The target was asparagine synthetase B from Flammeovirgaceae, possibly a single domain of that protein. The site lay toward its C-terminal end, on a group of strands and their adjoining loops. The binder was a 118-residue nanobody with three binding loops, CDR1 to CDR3.

Target sequence: MKNMMIKYIHSLILLISFFCLQLNAQELEHKPRKSETGLATYTMGDGTYVKVTYGRPKMKSDFDTKFGVSVPWRKLWRFGDDDATEITVTEKVTLAGQPLEAGTYSLYAIPDTAEWTLIVNKAVGQWGTFKYDQSKDVFRVKLPSLNSFKIFKKFSIFLQEDPEGCNLVAIWQRVSIVAPIRKEEESE

Starting nanobody: QVQLVESGGGLVQPGGSLRLSCAASGFKFYLFDMNWYRQVPGQGLEWVTSIDIVDIGDYADSVKGRFTVSRDNPKSTVSLQMNSLKPEDTGVYYCMAGQLTPGTIEHWGQGTQVTVSS

Co-folded model of the target and the binder:
């Protein structure tokens, strides 16, 4: 009686442990992430919702130059780390003056010293730039490269409040770009 | 036309408080770091505080813990709350909008007088 109950308890513990291991293995079906996941959200006054999900690479020290080194100038960059950066908008907006229909899109960038190219692409669920398909670009827009007086060690995306919508601010090291997000006027 | 207009200066006793405001127009305010400088009598122009485009402030050692900078992008304003004022805080306070890359752009206000005296 007592020995049989102990055997059942040990068997139950093994089954629970096996079940937990199987759950963990199933949840890790893609590569382990190297960077923290970032999330930025903003709801406009009319209820229009904007969401950005992205990976947050970081500098190892203040002397860890990324742009022009591990992130080459004038080359396609995943605009983050790990999975491609994605933006979701729930209504039609403009992004940096370009029309953007409601939906989810990947964001890529081509960094350069004076200005960046921000790329909006229809393909989602991408990892890095491996399967980047330029034919699915919705648009490309050039944005001035701005300098910060502070070093931002982690790549960060903010959705900053504005009277006419919000501003997507991407900043890493001393470099930032700003892409205004505005509600497109239906009529004047 | 670019404009920066400071307000809120005045005469205050030591230990008092003032709130300065700077109203901006004629440029894309959200692209600029905002700065406060002061001209102290008998000294050169002195940096007081800055607030960047993502609302992170930085302060001169002489004002840390007493001064607070803030910005309001919808209203295109930057504010400076000055507490525990000292006679050495006396001066003309200037608002400056800066954009340093790819080239230096600086827009300056006309200044507002702050006098801390008994």
């Amino acid at each position: 009686m007592k020995n049989m109950m102990i055997k059942y308890i040990h068997s139950l513990i093994l089954l629970i442990s096996f079940f937990c291991l199987q759950l963990n293995a199933q949840e890790l079906e893609h590569k382990p992430r190297k960077s923290e996941t970032g999330l930025a959200t903003y709801t406009m006054g009319d209820g229009t919702y904007v969401k950005v999900t992205y990976g947050r690479p970081k500098m190892k020290s203040d002397f860890d130059t990324k742009f022009g080194v591990s992130v080459p100038w004038r080359k396609l960059w995943r605009f983050g780390d790990d999975d491609a950066t994605e933006i979701t908008v729930t209504e039609k907006v403009t992004l940096a003056g370009q029309p953007l229909e409601a939906g989810t899109y990947s964001l890529y960038a081509i960094p350069d010293t004076a200005e960046w190219t921000l790329i909006v692409n229809k393909a989602v669920g991408q990892w890095g730039t491996f399967k980047y398909d330029q034919s699915k670009d919705v648009f490309r827009v050039k944005l001035p490269s701005l300098n910060s007086f502070k070093i931002f060690k982690k790549f960060s995306i903010f959705l900053q409040e504005d009277p006419e919508g919000c501003n997507l601010v991407a900043i890493w090291q001393r470099v930032s770009i700003v892409a205004p997000i505005r509600k497109e006027e239906e009529s004047e | 036309q670019v404009q920066l207009v400071e307000s809120g200066g005045g005469l205050v006793q030591p230990g008092g408080s003032l709130r300065l405001s700077c109203a901006a127009s004629g440029f894309k305010f959200y692209l600029f770091d905002m700065n406060w400088y002061r001209q102290v009598p008998g000294q050169g122009l002195e940096w007081v505080t800055s607030i960047d485009i993502v609302d992170i402030g930085d302060y001169a050692d002489s004002v840390k813990g007493r001064f607070t900078v803030s910005r309001d992008n919808p209203k295109s304003t930057v504010s400076l709350q000055m507490n525990s004022l000292k006679p050495e805080d006396t001066g003309v306070y200037y608002c400056m909008a800066g954009q340093l890359t790819p080239g230096t752009i600086e827009h300056w206000g006309q200044g507002t007088q702050v006098t801390v005296s008994s």

Residues are numbered sequentially along each chain, without an antibody numbering scheme, and all substitutions were in the binder. Every structure and binding outcome here was computed, not measured.

Step 1 introduced Asp52→Phe + Leu100→Asn, in CDR2 and CDR3, into a starting design that could not be placed reliably on the target. With the pair, the complex was predicted to be far more stable, and this became the best design so far. Phe52 lay against target Phe149, Lys150 and Phe152. Asn100 lined target residues 147 to 149, pairing backbone to backbone with Asn147 and hydrogen-bonding to the Ser148 backbone. Aromatic packing and strand pairing could both have helped.

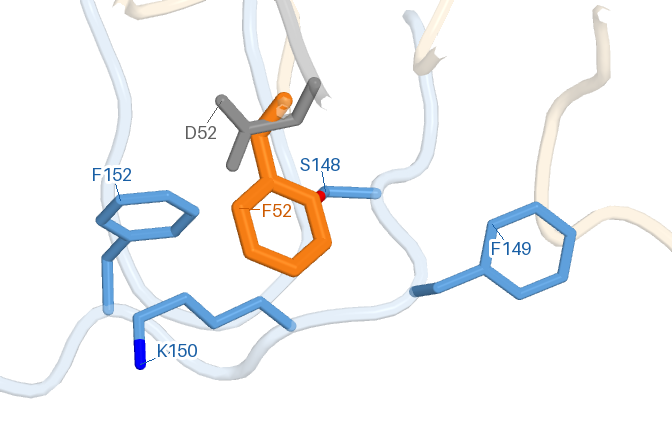
Asp52→Phe beside target Phe149, Lys150 and Phe152, with the old side chain gray, the new one orange and target residues blue. Only one of the repeated predictions is pictured each time, with dashes for its possible hydrogen bonds; the discussion ignores those that don't recur across predictions.

Step 2 tested Ile53→Leu in CDR2, where isoleucine touched target Val169 and hydrogen-bonded through its backbone to target Gln160. Modelled binding moved neither up nor down, and the substitution was set aside. Leucine lost Val169 but kept the backbone bond, which needs no particular side chain.

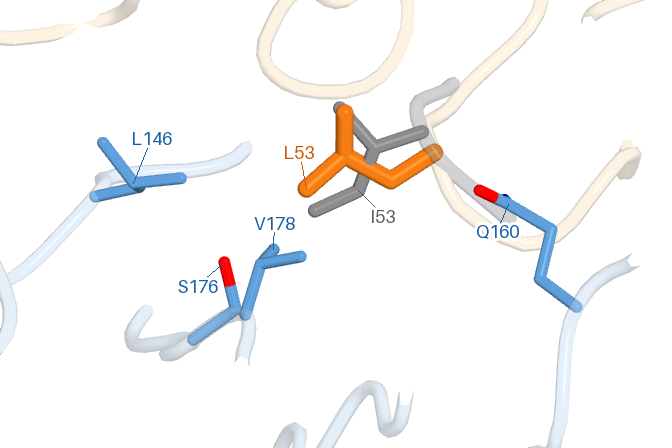
Ile53→Leu near target Gln160, Ser176 and Val178, with the old binder overlaid on the new pose.

Step 3 combined Leu31→Thr + Val54→Ala + Gln99→Gly. Leu31 in CDR1 had rested on target Leu146 and Val178, and Val54 on target Phe152, Phe158 and Val169, while Gln99 only grazed the surface. Predicted affinity declined sharply, and the set was dropped. No reliable pose remained. Shrinking two hydrophobic contacts was a plausible cause, although glycine may also have loosened CDR3.

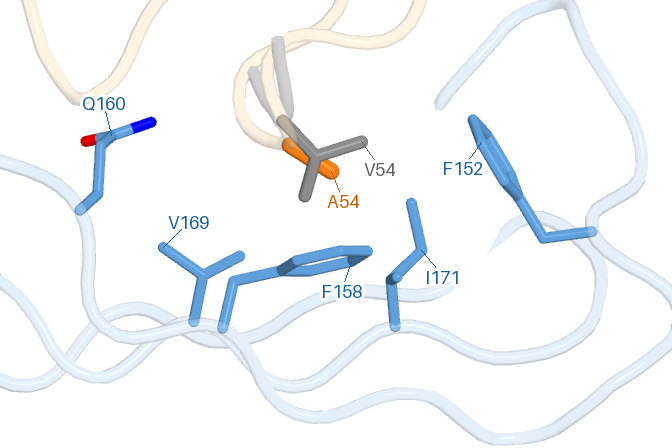
Val54→Ala near target Phe152, Phe158 and Val169.

Step 4 applied Asp33→Glu + Ile56→Gln + Thr101→Gly. Asp33 had hydrogen-bonded to target Ser148 and the Phe149 backbone, Thr101 had bonded to target Asn147, and Ile56 had brushed the area around target Phe152. The complex was expected to be about as stable as before, so the set was not kept. Glu33 retained the Ser148 bond but not the backbone one, Gln56 met Phe152, and Gly101 gave up Asn147. Gains and losses may have cancelled.

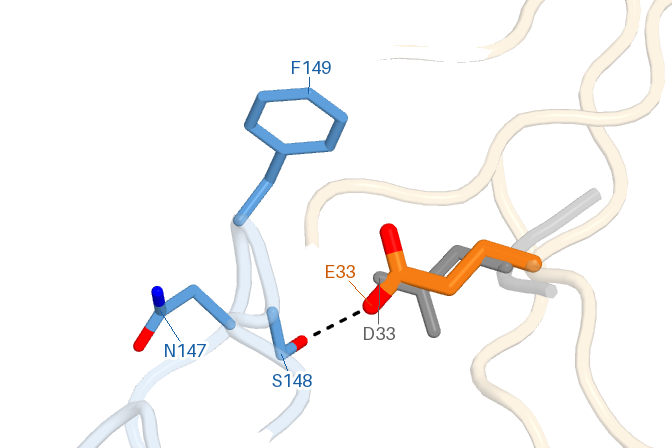
Asp33→Glu beside target Asn147, Ser148 and Phe149.

Step 5 tried Phe52→Asn + Ile53→Leu + Gln99→Tyr, replacing the ring at target Phe149, Lys150 and Phe152, the Val169 contact and a marginal CDR3 residue. According to the model, binding stayed level, and the best design so far stood. Asn52 touched only Phe149, Leu53 kept its backbone bond, and Tyr99 hardly reached the target. New packing by binder Ser50, Val54 and Ile56 may have offset the missing ring.

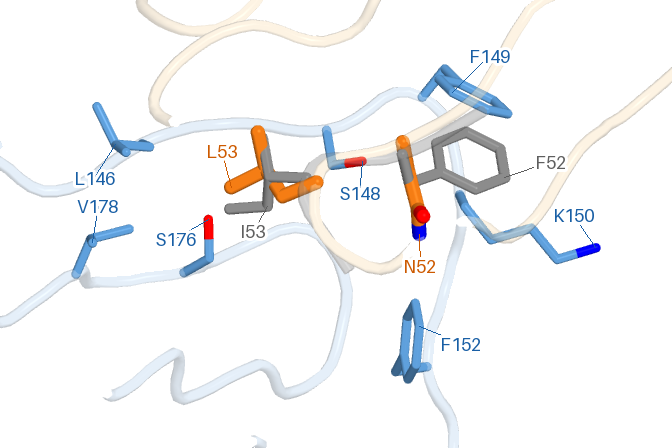
Ile53→Leu and Phe52→Asn near target Phe149, Phe152 and Val178.

Step 6 joined Asp33→Glu + Ile53→Leu + Thr101→Gly, at positions that contacted target Ser148 and Phe149, Gln160 and Val169, and Asn147, respectively. Computed affinity improved, and all three were carried forward. Glu33 bonded to both Ser148 and the Phe149 backbone while packing against both residues. Leu53 held its backbone bond, and Gly101 skimmed target Ser145 and Leu146. Glutamate's longer reach may have helped, but each substitution had already appeared in a neutral step, so the credit belonged to the combination.

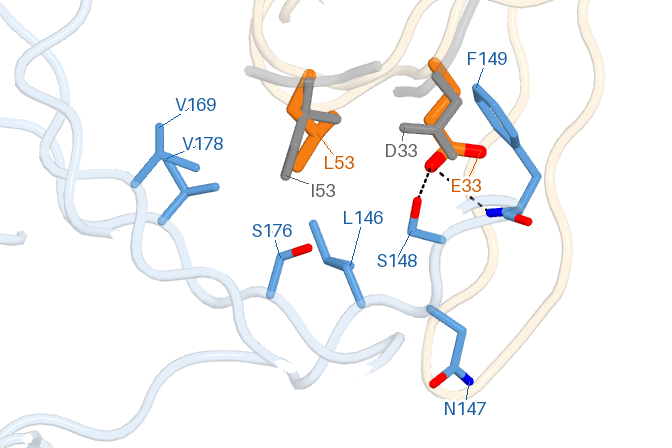
Ile53→Leu and Asp33→Glu near target Ser148, Phe149 and Val169.

Step 7 made Tyr30→Leu + Ile51→Val. Tyr30 in CDR1 had covered target Asn167, Val178 and Pro180, whereas Ile51 made only slight contact with target Phe149. The resulting complex was predicted to be much less stable, and the pair was discarded. Leu30 no longer reached Pro180, and Val51 had no persistent contact. Losing the broad ring was the likelier cause, though the pair did not isolate it.

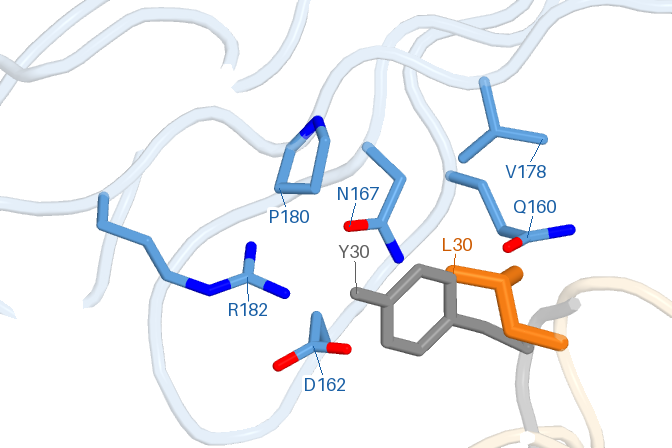
Tyr30→Leu beside target Asn167, Val178 and Pro180.

Step 8 replaced the same ring by itself, with Tyr30→Ser. Modelled binding fell steeply, and tyrosine stayed. Ser30 formed hydrogen bonds to target Asp162 and Asn167, and through its backbone to Gln160, but lost the packing. Polar bonds, which compete with water, apparently could not replace an aromatic face over Val178 and Pro180.

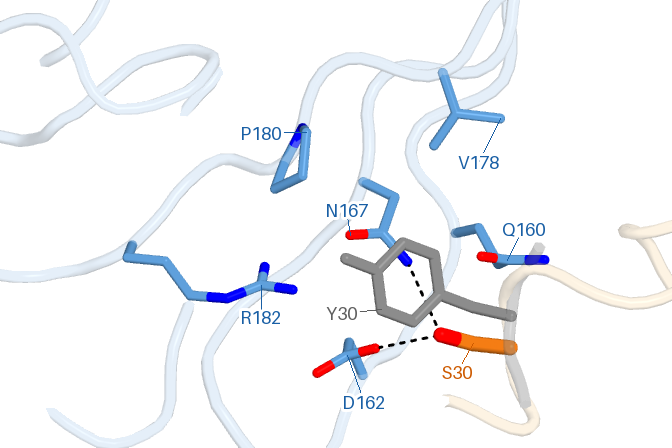
Tyr30→Ser among target Asp162, Asn167, Val178 and Pro180.

Step 9 tested Gly101→Asp, where glycine lightly touched target Ser145 and Leu146. Predicted affinity declined, so glycine was retained. Asp101 hydrogen-bonded to target Asn147, but binder Gln99 came away from Leu146. The bond may not have repaid the cost of desolvating a charge or restricting the loop.

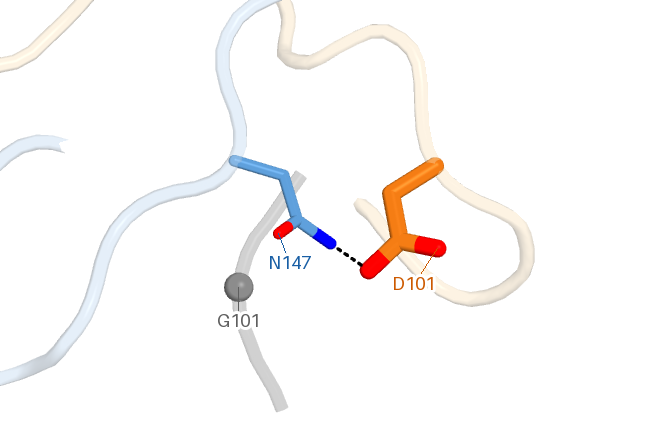
Gly101→Asp beside target Asn147, with the old binder overlaid on the new pose.

Step 10 introduced Ser50→Asn at a CDR2 residue resting on target Phe149. The expected stability of the complex was essentially unchanged, and serine remained. Asn50 made no lasting contact, suggesting that the serine's contact contributed little.

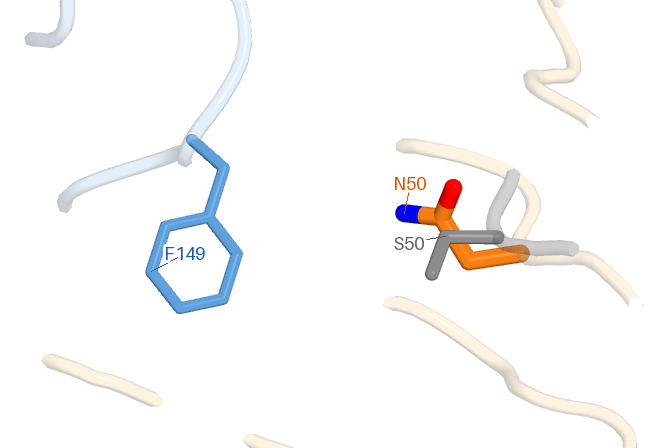
Ser50→Asn near target Phe149.

Step 11 made Gly98→Arg at a CDR3 position with no steady hold on the target. In the model, binding moved upward, and this became the best design so far. Arg98 made no steady contact either, so the contacts did not explain the gain. A stiffer loop or altered charge was possible.

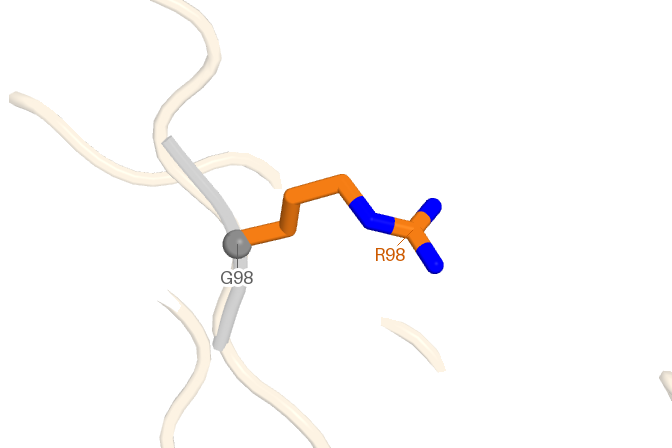
Gly98→Arg, with no target residue close enough to be drawn.

Step 12 combined Glu33→Asp + Asn100→Thr + Gly101→Ser. Glu33 had bonded to target Ser148 and Phe149, Asn100 had paired with the target Asn147 backbone, and Gly101 had skimmed target Ser145 and Leu146. Computed affinity dropped, and the set was rejected. Asp33 lost its bonds and Thr100 touched Asn147 without pairing, while Ser101 gained a bond to the Ser145 backbone. The weakened grip on target residues 147 to 149 probably outweighed that gain.

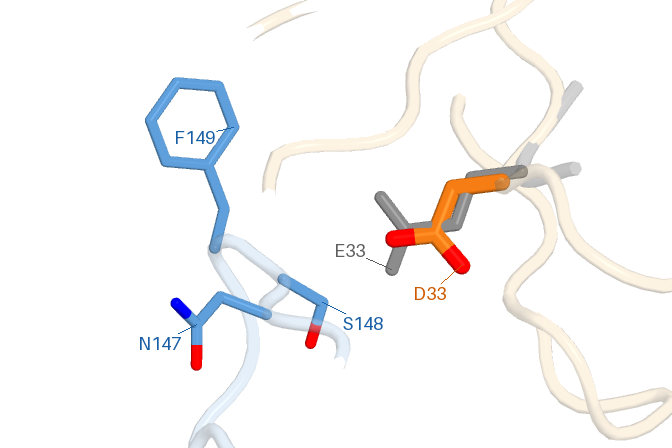
Glu33→Asp beside target Asn147, Ser148 and Phe149.

Step 13 applied Phe52→Asp, removing a ring that by then touched target Ser148, Phe149, Phe152 and Ile171. The complex was predicted to be about equally stable, and the substitution was not adopted. Asp52 touched only Phe149, while binder Val54 regained Phe152 and binder Pro102 reached target Ala114. The ring thus seemed dispensable in this background, hinting that Asn100 had mattered more in step 1.

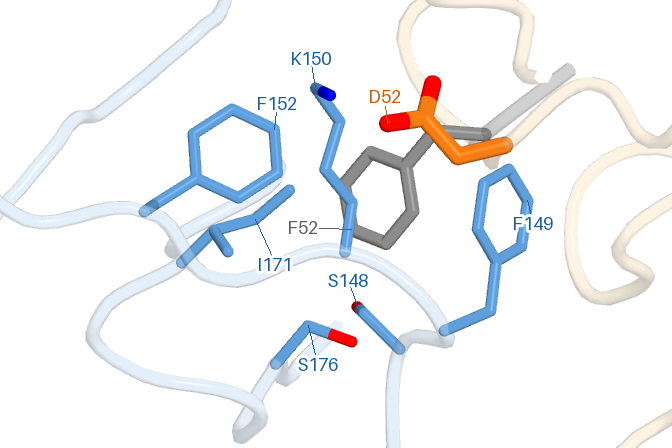
Phe52→Asp near target Ser148, Phe149, Phe152 and Ile171.

Step 14 exchanged the same ring through Phe52→Asn. Modelled binding rose, and the substitution was carried forward. The contacts shifted just as they had with aspartate, so they did not explain the difference. A neutral amide may have been easier than a carboxylate to bury beside target Phe149, although Asn52 had brought no gain in the step 5 combination.

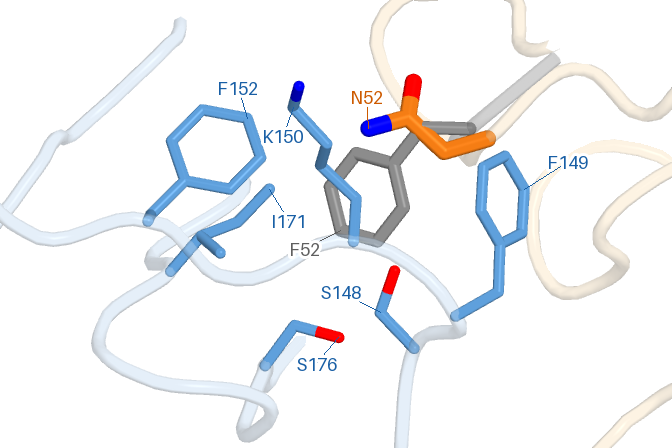
Phe52→Asn near target Ser148, Phe149, Phe152 and Ile171.

Step 15 tested Leu31→Pro, where leucine lay against target Val178. Predicted affinity declined, and leucine was kept. Pro31 lost Val178 and only brushed target Leu146. Proline probably lacked the reach and may also have distorted CDR1.

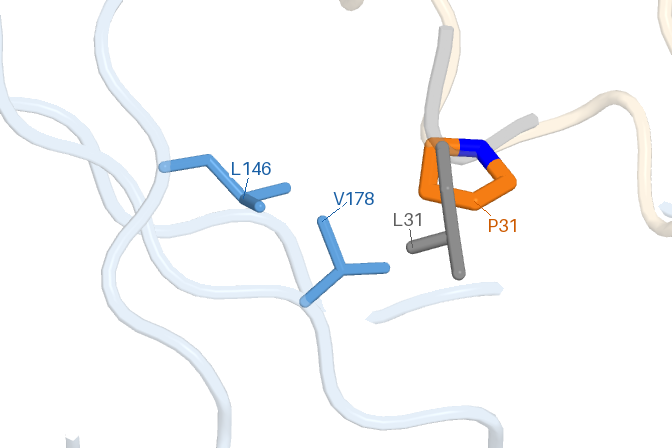
Leu31→Pro near target Leu146 and Val178.

Step 16 introduced Glu33→His at the residue bonded to target Ser148 and the Phe149 backbone. The complex was expected to be far less stable, so glutamate stayed. His33 still packed against both residues but traded those bonds for one to the target Asn147 backbone. The rigid ring apparently could not reproduce the carboxylate's bonding geometry.

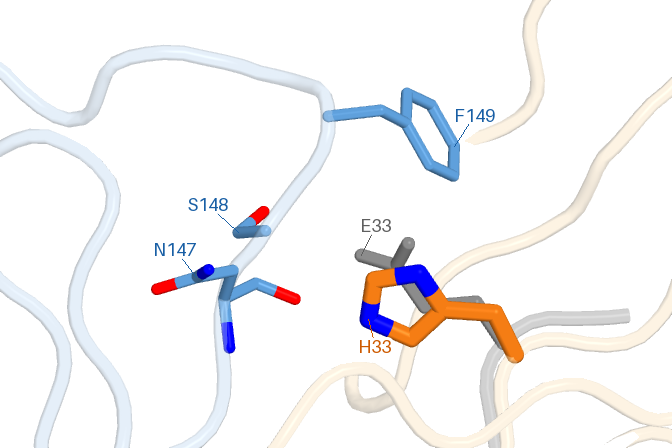
Glu33→His beside target Asn147, Ser148 and Phe149.

Step 17 made Ile56→Gln, where isoleucine leaned on target Lys150 and Phe152. Modelled binding held steady, and isoleucine remained. Gln56 kept both contacts, suggesting that this position accepted polar and nonpolar side chains alike.

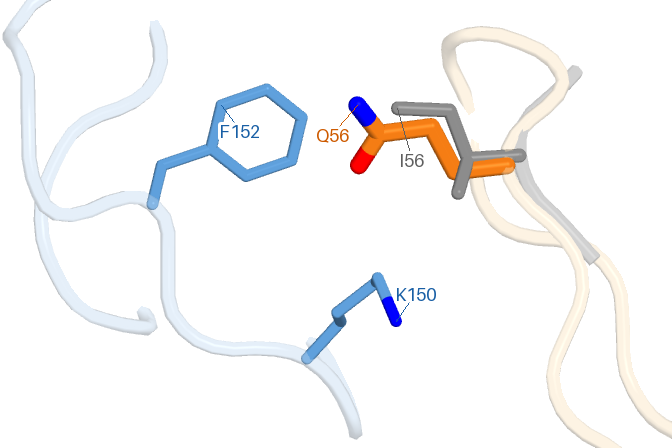
Ile56→Gln beside target Lys150 and Phe152.

The best design overall came from step 14. It had a confidently modelled interface and was predicted to bind far better than the start, from which it differed by Asp33→Glu + Asp52→Asn + Ile53→Leu + Gly98→Arg + Leu100→Asn + Thr101→Gly.

Final nanobody: QVQLVESGGGLVQPGGSLRLSCAASGFKFYLFEMNWYRQVPGQGLEWVTSINLVDIGDYADSVKGRFTVSRDNPKSTVSLQMNSLKPEDTGVYYCMARQNGPGTIEHWGQGTQVTVSS

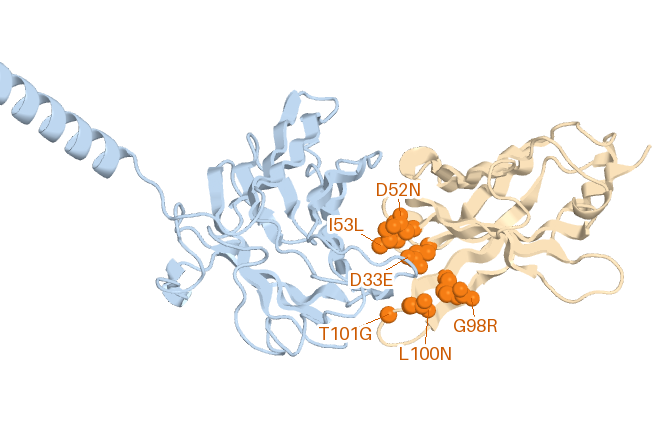
The whole final complex, with the target pale blue, the binder pale orange and side chains that differ from the start as orange spheres.

Overall, the predictions favored a binder that hydrogen-bonded along target residues 147 to 149 and covered the nearby hydrophobic surface. Glu33 served target Ser148 and the Phe149 backbone, and Asn100 paired with the Asn147 backbone. Aromatic Tyr30 covered target Val178 and Pro180, supported by aliphatic Leu31. Val54 sat among target Phe152, Phe158, Val169 and Ile171, though it was never varied alone. The models also preferred a small neutral amide at binder position 52, glycine over aspartate at 101 and, for unclear reasons, arginine over glycine at 98. Positions 50, 53 and 56 tolerated the alternatives tried. The predictions disfavored shrinking Tyr30, placing proline at 31 or histidine at 33, and trading established packing for extra hydrogen bonds.